Scientist: The target is the flagellar protein FlgN from a Gammaproteobacteria bacterium.

Target sequence: MAIAELSLILQDITEHLTQLVRTLESEHLALVDNDLDAIIQAASDKNRSFELLEDLEKERHALLLAAGLDFDRNGIMAYLQRGTPRTRSETATLWQQIETLTHRCRKQNQINGIMLEKNRRRTEKALAILKGQTPQTATYTASGETCHTQPRHSLAKA

Starting minibinder sequence: GVEEVRRTFRRGLAEVAEARREWEREYGGPSMIRDLFFNFAEQDVDIDFHLARLDELAKAAAS

Structure prediction before any mutation:
């Protein structure tokens, strides 16, 4: 039955989002340690998860399109009204899990971005010191203070 | 140098933004899961920039 097919797709999506959470947690540790090989490995693992989830998302869209429904929460809820009370409850639970896992992935990605920004700033400071520049000059692309009036890019400054 | 790396970074972000618009055109609107992918694609561009700068730091330290 069509609603059972949606439940199977949502089940697979839930499994892969759960794995994606773990991959994002591994990425966080790699960023904390500034471990280049681990950062590259985590990027590869994320891309594999995205490929699998993209295929499942295309399947979900095809199913909802064939039913003449929107692809968002409203479409899922409309699809659920076509099933039995038991099937509706099971599928609604899976969708709620997907919303929760997606939110968790988004939060973890935000945390990883903060660590990445901190590491980038540290790296730029170290580069400026090694190249004989002050850290402020290295980050201030317009040269100098204010920089002579704003030059620009580039700081051609250099 | 750093300016070329910055241009590559900005190009990558523009490509992600175009891919998002293309998905929405082809599939009739946004998807919560696809929005997550595009957010991560933006982060991956940022990670690539960071890795390039780390490579430059390693070269400078070896000099």
């Amino acid at each position: 039955m069509a609603i059972a097919e949606l439940s199977l797709i949502l089940q697979d999506i839930t499994e892969h989002l759960t794995q994606l959470v773990r991959t994002l947690e591994s990425e966080h540790l790699a960023l904390v340690d500034n471990d280049l090989d681990a950062i590259i490995q985590a990027a590869s693992d994320k891309n594999r998860s995205f490929e699998l989830l993209e295929d499942l998302e295309k399947e979900r869209h095809a199913l909802l399109l064939a039913a003449g429904l929107d692809f968002d929460r409203n479409g899922i809820m409309a699809y659920l009204q076509r099933g039995t009370p038991r099937t509706r409850s099971e599928t609604a639970t899976l969708w709620q899990q997907i919303e929760t896992l997606t939110h968790r992935c988004r939060k973890q990605n935000q945390i990883n971005g903060i660590m990445l920004e901190k590491n980038r700033r540290r790296t730029e400071k170290a580069l400026a010191i090694l190249k004989g520049q002050t850290p402020q000059t290295a980050t201030y692309t317009a040269s100098g203070e204010t920089c002579h009036t704003q030059p620009r890019h580039s700081l051609a400054k250099a | 140098g750093v300016e070329e790396v910055r241009r590559t970074f900005r190009r990558g972000l523009a490509e992600v933004a175009e891919a998002r618009r293309e998905w929405e055109r082809e599939y009739g609107g946004p998807s919560m899961i696809r929005d997550l992918f595009f957010n991560f694609a933006e982060q991956d561009v940022d990670i690539d920039f960071h890795l390039a700068r780390l490579d430059e730091l390693a070269k400078a330290a070896a000099s």

All structures and effects on binding here are computed predictions, presumably reasonable but not measured.

The first swap is F37L, in the binder's second helix, where Phe37 rests against target Phe50. How does it look for binding?

Colleague: Promising: predicted binding improves, and this variant becomes the parent. Leu37 still meets target Phe50 and also reaches Leu53 and Glu54, though binder Phe40 loses touch with target Cys105. A branched, flexible side chain probably fits this patch better than a flat ring.

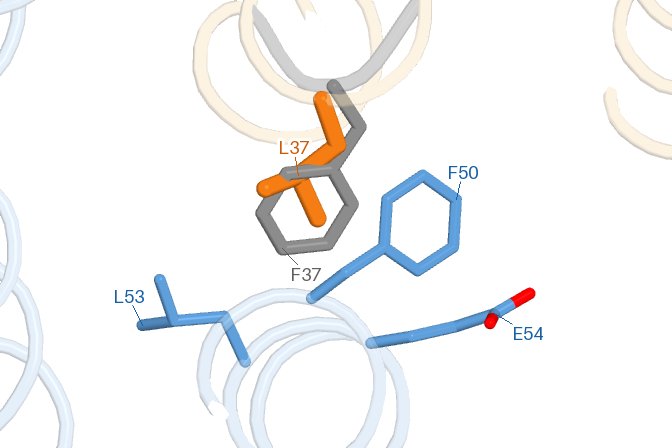
F37L with target Phe50, Leu53 and Glu54; the old side chain is gray, the new one orange and the target's residues blue. Dashes in these pictures mark polar contacts in a single prediction; the discussion ignores those that don't recur across predictions.

Scientist: Take H50T, E56Q and L57I together. Binder His50 hydrogen-bonds to target Asn34 and touches Leu116 and Asn119. Binder Glu56 meets target Leu127 and pairs with Lys131, while binder Leu57 lies against target Thr123, Ala126 and Leu127. Is binding diminished?

Colleague: Yes, it is predicted to be diminished, so the parent stays. Thr50 touches target Leu116 and Arg120, Gln56 has no lasting contact, and Ile57 trades target Ala126 for Glu124. The hydrogen bond and salt bridge are gone, as is binder Asp44's bridge to target Lys46. Those losses may explain the decline, but no single swap can be blamed.

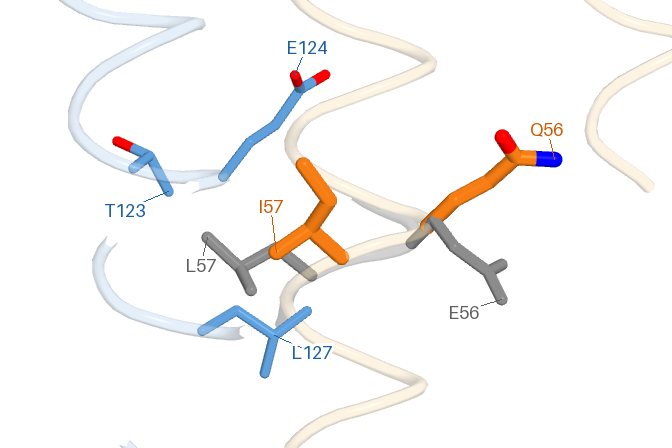
L57I and E56Q with target Thr123, Glu124 and Leu127, the old binder laid onto the new pose.

Scientist: Now L37I, D44Y and R53E. Binder Leu37 touches target Phe50, Leu53 and Glu54. Binder Asp44 pairs with target Lys46, close to the like-charged Glu27. Binder Arg53 bridges to target Glu124 and leans on Leu127. True or false: these swaps would boost affinity.

Colleague: False; predicted affinity goes down sharply, and the parent is kept. Ile37 retains the same partners, Tyr44 touches target Asn47 without a salt bridge, and Glu53 pairs with target Arg120 but sits near Glu124. Repulsion between those acids is a plausible cost, as is the tyrosine's bulk, though the effects can't be separated.

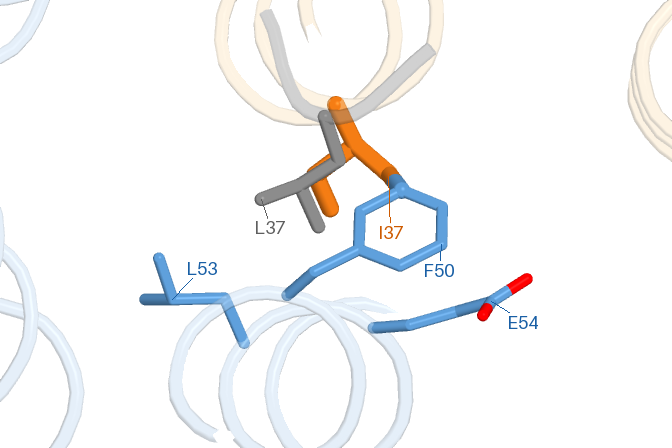
L37I with target Phe50, Leu53 and Glu54.

Scientist: Consider I33A, L51E and A61L. Binder Ile33 nestles against target Ile13, Glu57 and Ile98, binder Leu51 meets target Leu36 and Ile39, and binder Ala61 grazes target Leu130. Do these swaps reduce affinity?

Colleague: Yes, computed affinity seems to decrease greatly, so none is carried forward. The binder can't be placed reliably, leaving no new contacts to read. Shrinking one hydrophobic anchor and putting a charge on another probably undermines the interface, but Leu61 could contribute too.

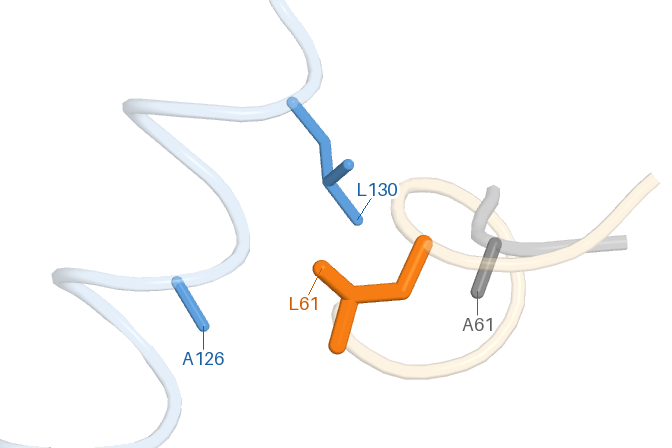
A61L with target Ala126 and Leu130, the variant laid onto the earlier design's pose.

Scientist: Back to binder Asp44, near target Lys46 and Glu27. How does D44E alone look for binding?

Colleague: Unremarkable, with predicted binding about unchanged, so Asp44 stays. Glu44 keeps the bridge to target Lys46 and reaches Ala43, while binder Leu51 picks up target Ile40. The longer acid apparently does much the same job.

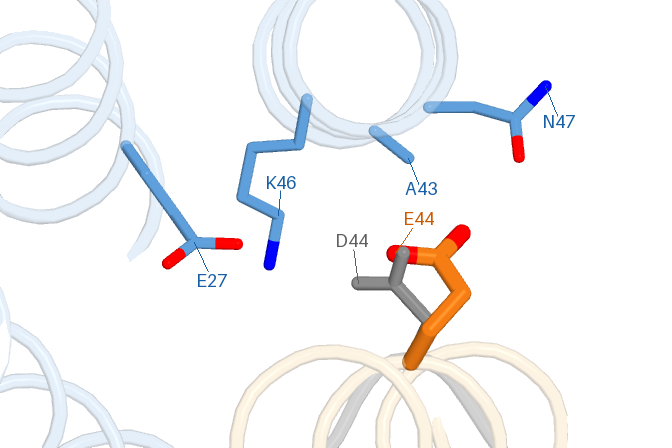
D44E with target Glu27, Ala43, Lys46 and Asn47.

Scientist: R53L replaces the binder arginine that lies along target Glu124 and Leu127 and forms a salt bridge with the former. Is binding diminished in this variant?

Colleague: No; the prediction is that it is enhanced, and this is the new parent. Leu53 lies against target Arg120 and Glu124. The gain comes despite losing that salt bridge, binder Asp44's bridge to target Lys46 and binder His50's hydrogen bond to target Asn34. Asp44 also leaves the vicinity of target Glu27.

Charged side chains have nonpolar stems, and leucine may cover these without repelling either charge. That would also fit the poor showing of the variant containing R53E.

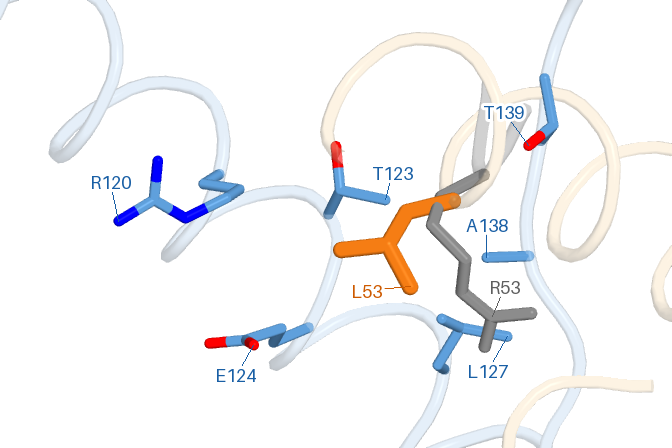
R53L with target Arg120, Thr123, Glu124 and Leu127.

Scientist: Binder Phe40 sits against target Leu20, Leu24 and Asn109. True or false: F40L would boost the binder's affinity.

Colleague: True, modelled affinity goes up, and F40L joins the parent. Leu40 has the same partners, but the pose shifts: in the binder's first helix, Trp23 gains target Glu54 and Tyr27 gains target Lys58. The smaller side chain may let the whole binder settle more comfortably.

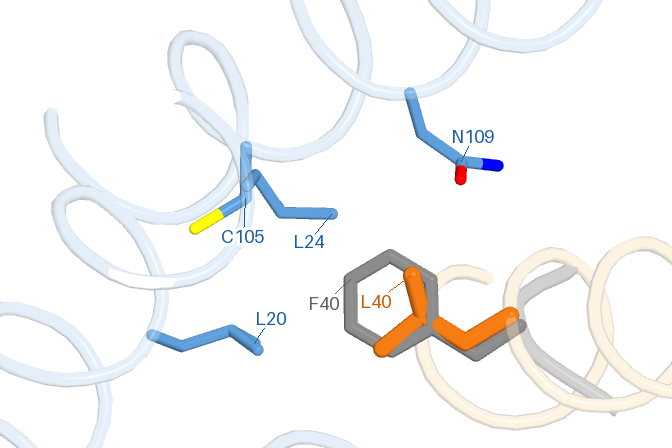
F40L with target Leu20, Leu24, Cys105 and Asn109.

Scientist: Binder Glu42, in the second helix, has no stable partner on the target. Does E42Q reduce affinity?

Colleague: No, predicted affinity seems steady, and the parent is unchanged. Gln42 finds no partner either. The binder shifts, with its Trp23 losing contacts while its Tyr27 and Arg34 gain some. The charge at this position appears to matter little.

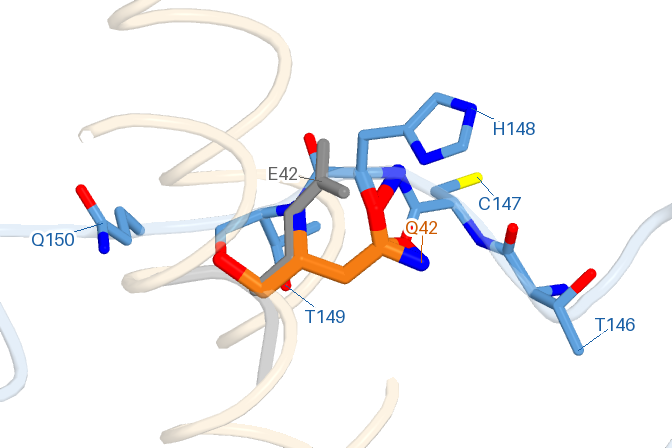
E42Q with target Thr146, Cys147, His148, Thr149 and Gln150.

Scientist: Gly12, in the binder's first helix, also makes no lasting contact. How does G12R look?

Colleague: Unremarkable, with computed binding much the same, so Gly12 remains. Arg12 doesn't engage the target. In the shifted pose, binder Arg34 bridges to target Glu54 while binder Trp23 and Tyr27 lose some packing, changes that may offset each other.

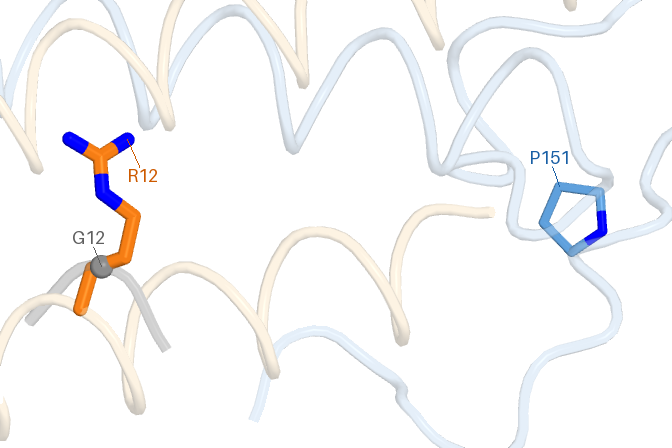
G12R with target Pro151.

Scientist: Binder Val16 is in the same helix and likewise has no regular target contact. Is binding diminished in the V16M variant?

Colleague: Yes, diminished in the prediction, so the parent keeps valine. Met16 gains no partner. The pose moves, binder Trp23 loses target Glu54, Glu57 and Lys58, and binder Arg34 bridges to target Glu54. E42Q sheds the same Trp23 contacts without penalty, so the contacts don't readily explain this result.

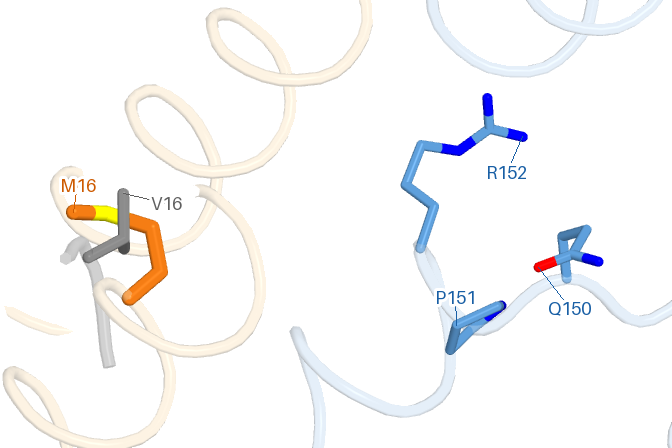
V16M with target Gln150, Pro151 and Arg152.

Scientist: Next come A41N, Q43Y and A60N. Binder Ala41 just brushes target Phe50 and Leu155, binder Gln43 hydrogen-bonds to both side chain and backbone of target Asn109, and binder Ala60 touches target Leu130. True or false: this set would boost affinity.

Colleague: False; expected affinity goes down, and the set is dropped. In a shifted pose, Asn41 meets target Phe50 and Asn60 meets target Leu127. Tyr43 lies against target Asn109 and Gly113, hydrogen-bonding to the latter's backbone. Glutamine's amide can donate and accept hydrogen bonds, and losing its hold on Asn109 is a likely cost, though that swap isn't isolated.

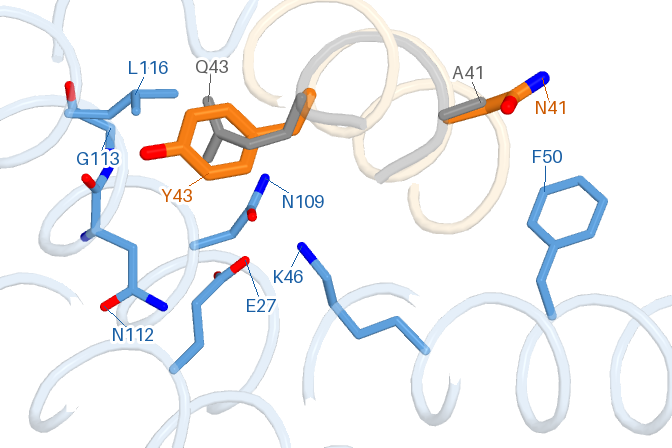
Q43Y and A41N with target residues including Phe50, Asn109 and Gly113.

Scientist: E42N returns to the binder's unpartnered Glu42. Does it reduce affinity?

Colleague: No, modelled affinity seems steady, and the parent stands. Asn42 also stays unengaged, while a shift separates binder Trp23 from target Lys58. Together with E42Q, this suggests a tolerant position.

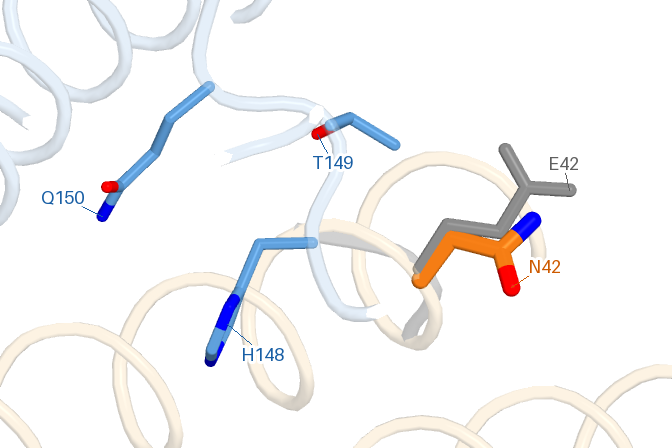
E42N with target His148, Thr149 and Gln150.

Scientist: How do R34M, N39D and D46R look together? In the parent, binder Arg34 has no steady partner and binder Asn39 only skims target Asn109. Binder Asp46 touches target Leu116 and pairs with Arg120.

Colleague: Promising: predicted binding improves, and all three enter the parent. Met34 lies along target Glu54 and Glu57, Asp39 forms a salt bridge with target Arg106, and Arg46 merely grazes target Leu116. As the pose shifts, binder Tyr27 gains a backbone hydrogen bond to target His61, and binder Gln43 settles against target Asn109 and Leu116. The new bridge and packing may outweigh the lost pairing with Arg120, but the credit belongs to the group.

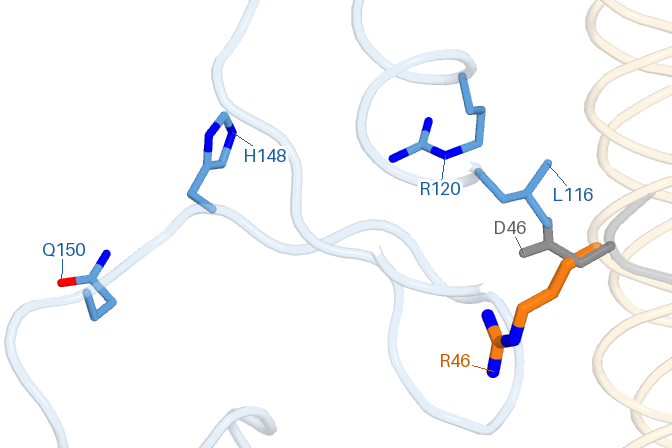
D46R with target Leu116, Arg120, His148 and Gln150.

Scientist: Now R10N, M34R and L54T. Binder Arg10, in the first helix, has no lasting contact, binder Met34 touches target Glu54 and Glu57, and binder Leu54 meets target Leu36 and Thr123. Is binding diminished?

Colleague: No, it is predicted to be about undiminished, and the parent is retained. Asn10 and Arg34 have no stable partners, and Thr54 keeps only target Leu36. Binder Tyr27 loses its backbone hydrogen bond and binder Leu40 loses target Leu24, while binder Leu51 gains target Ile40. This hints that Met34 is dispensable, although the accompanying swaps could mask a cost.

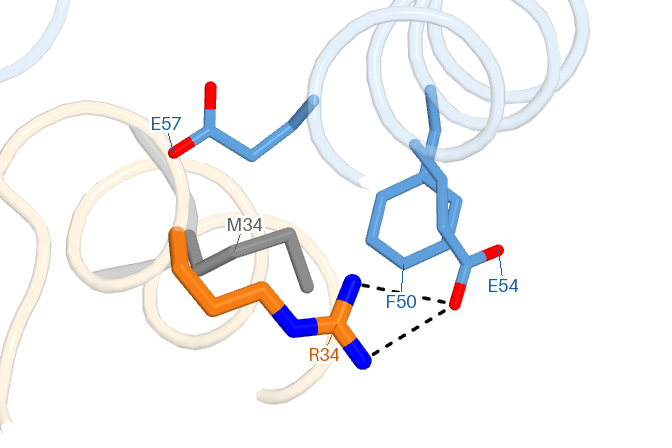
M34R with target Phe50, Glu54 and Glu57.

Scientist: Binder Arg46 makes only glancing contact with target Leu116. True or false: R46F would boost affinity.

Colleague: False; computed affinity stays level, so Arg46 remains. Phe46 rests on target Leu155 instead. Since a cation and an aromatic ring fare alike, the arginine's charge probably contributes little.

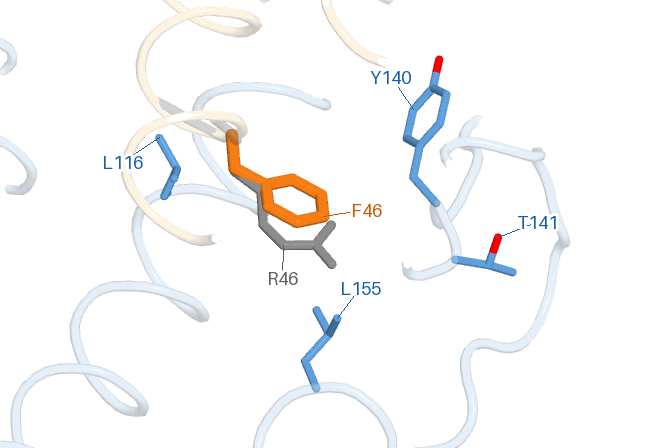
R46F with target Leu116, Tyr140, Thr141 and Leu155.

Scientist: Ser31, in the loop between the binder's helices, hydrogen-bonds to target Glu57. Does S31N reduce affinity?

Colleague: No, predicted affinity seems steady, and Ser31 is kept. Asn31 bonds to the same glutamate, and binder Phe38 gains contact with target Phe50. Either small hydrogen-bond donor apparently serves.

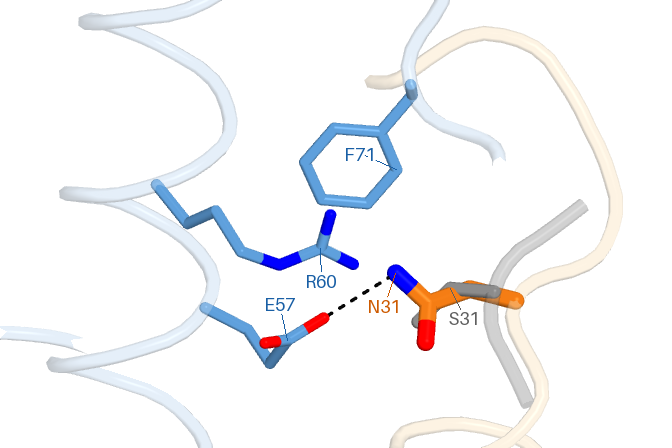
S31N with target Glu57, Arg60 and Phe71.

Scientist: Which design is best overall?

Colleague: The one carrying R34M, F37L, N39D, F40L, D46R and R53L. It is predicted to bind far better than the start, with a confidently modelled interface.

Its sequence: GVEEVRRTFRRGLAEVAEARREWEREYGGPSMIMDLLFDLAEQDVRIDFHLALLDELAKAAAS

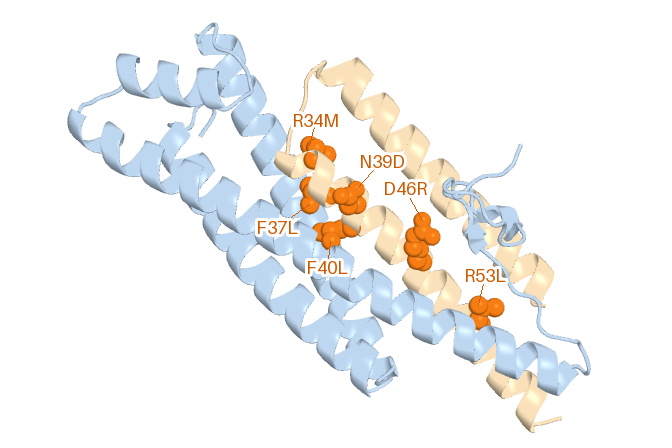
The whole final complex, with the target pale blue, the binder pale orange and the side chains that differ from the start as orange spheres.

Scientist: What does this target want from a binder?

Colleague: The predictions favor a long, largely aliphatic face on the binder's second helix. The clearest evidence comes from single swaps: leucine over phenylalanine at binder position 37, facing target Phe50 and Leu53, and at 40, facing target Leu20 and Leu24. Leucine also beats arginine at 53, against target Arg120 and Glu124. Binder Met32, Ile33, Leu36, Ile47 and Leu57 extend that face, and Trp23 and Tyr27 add packing from the first helix, though none is varied alone.

Among polar contacts, the favored design has a small donor at binder position 31 for target Glu57, glutamine at 43 for target Asn109, and aspartate at 39 for target Arg106. Support for the latter two comes only from combined swaps. Binder positions 12 and 42 tolerate the swaps tried, 44 accepts either acid, and 46 takes arginine or phenylalanine.

The predictions most disfavor the combination that shrinks binder Ile33 and charges Leu51, and the one that puts tyrosine at 44 and an acid at 53. They also disfavor the sets replacing binder His50 or Gln43, and methionine at 16, a reminder that even a residue with no steady target contact can matter.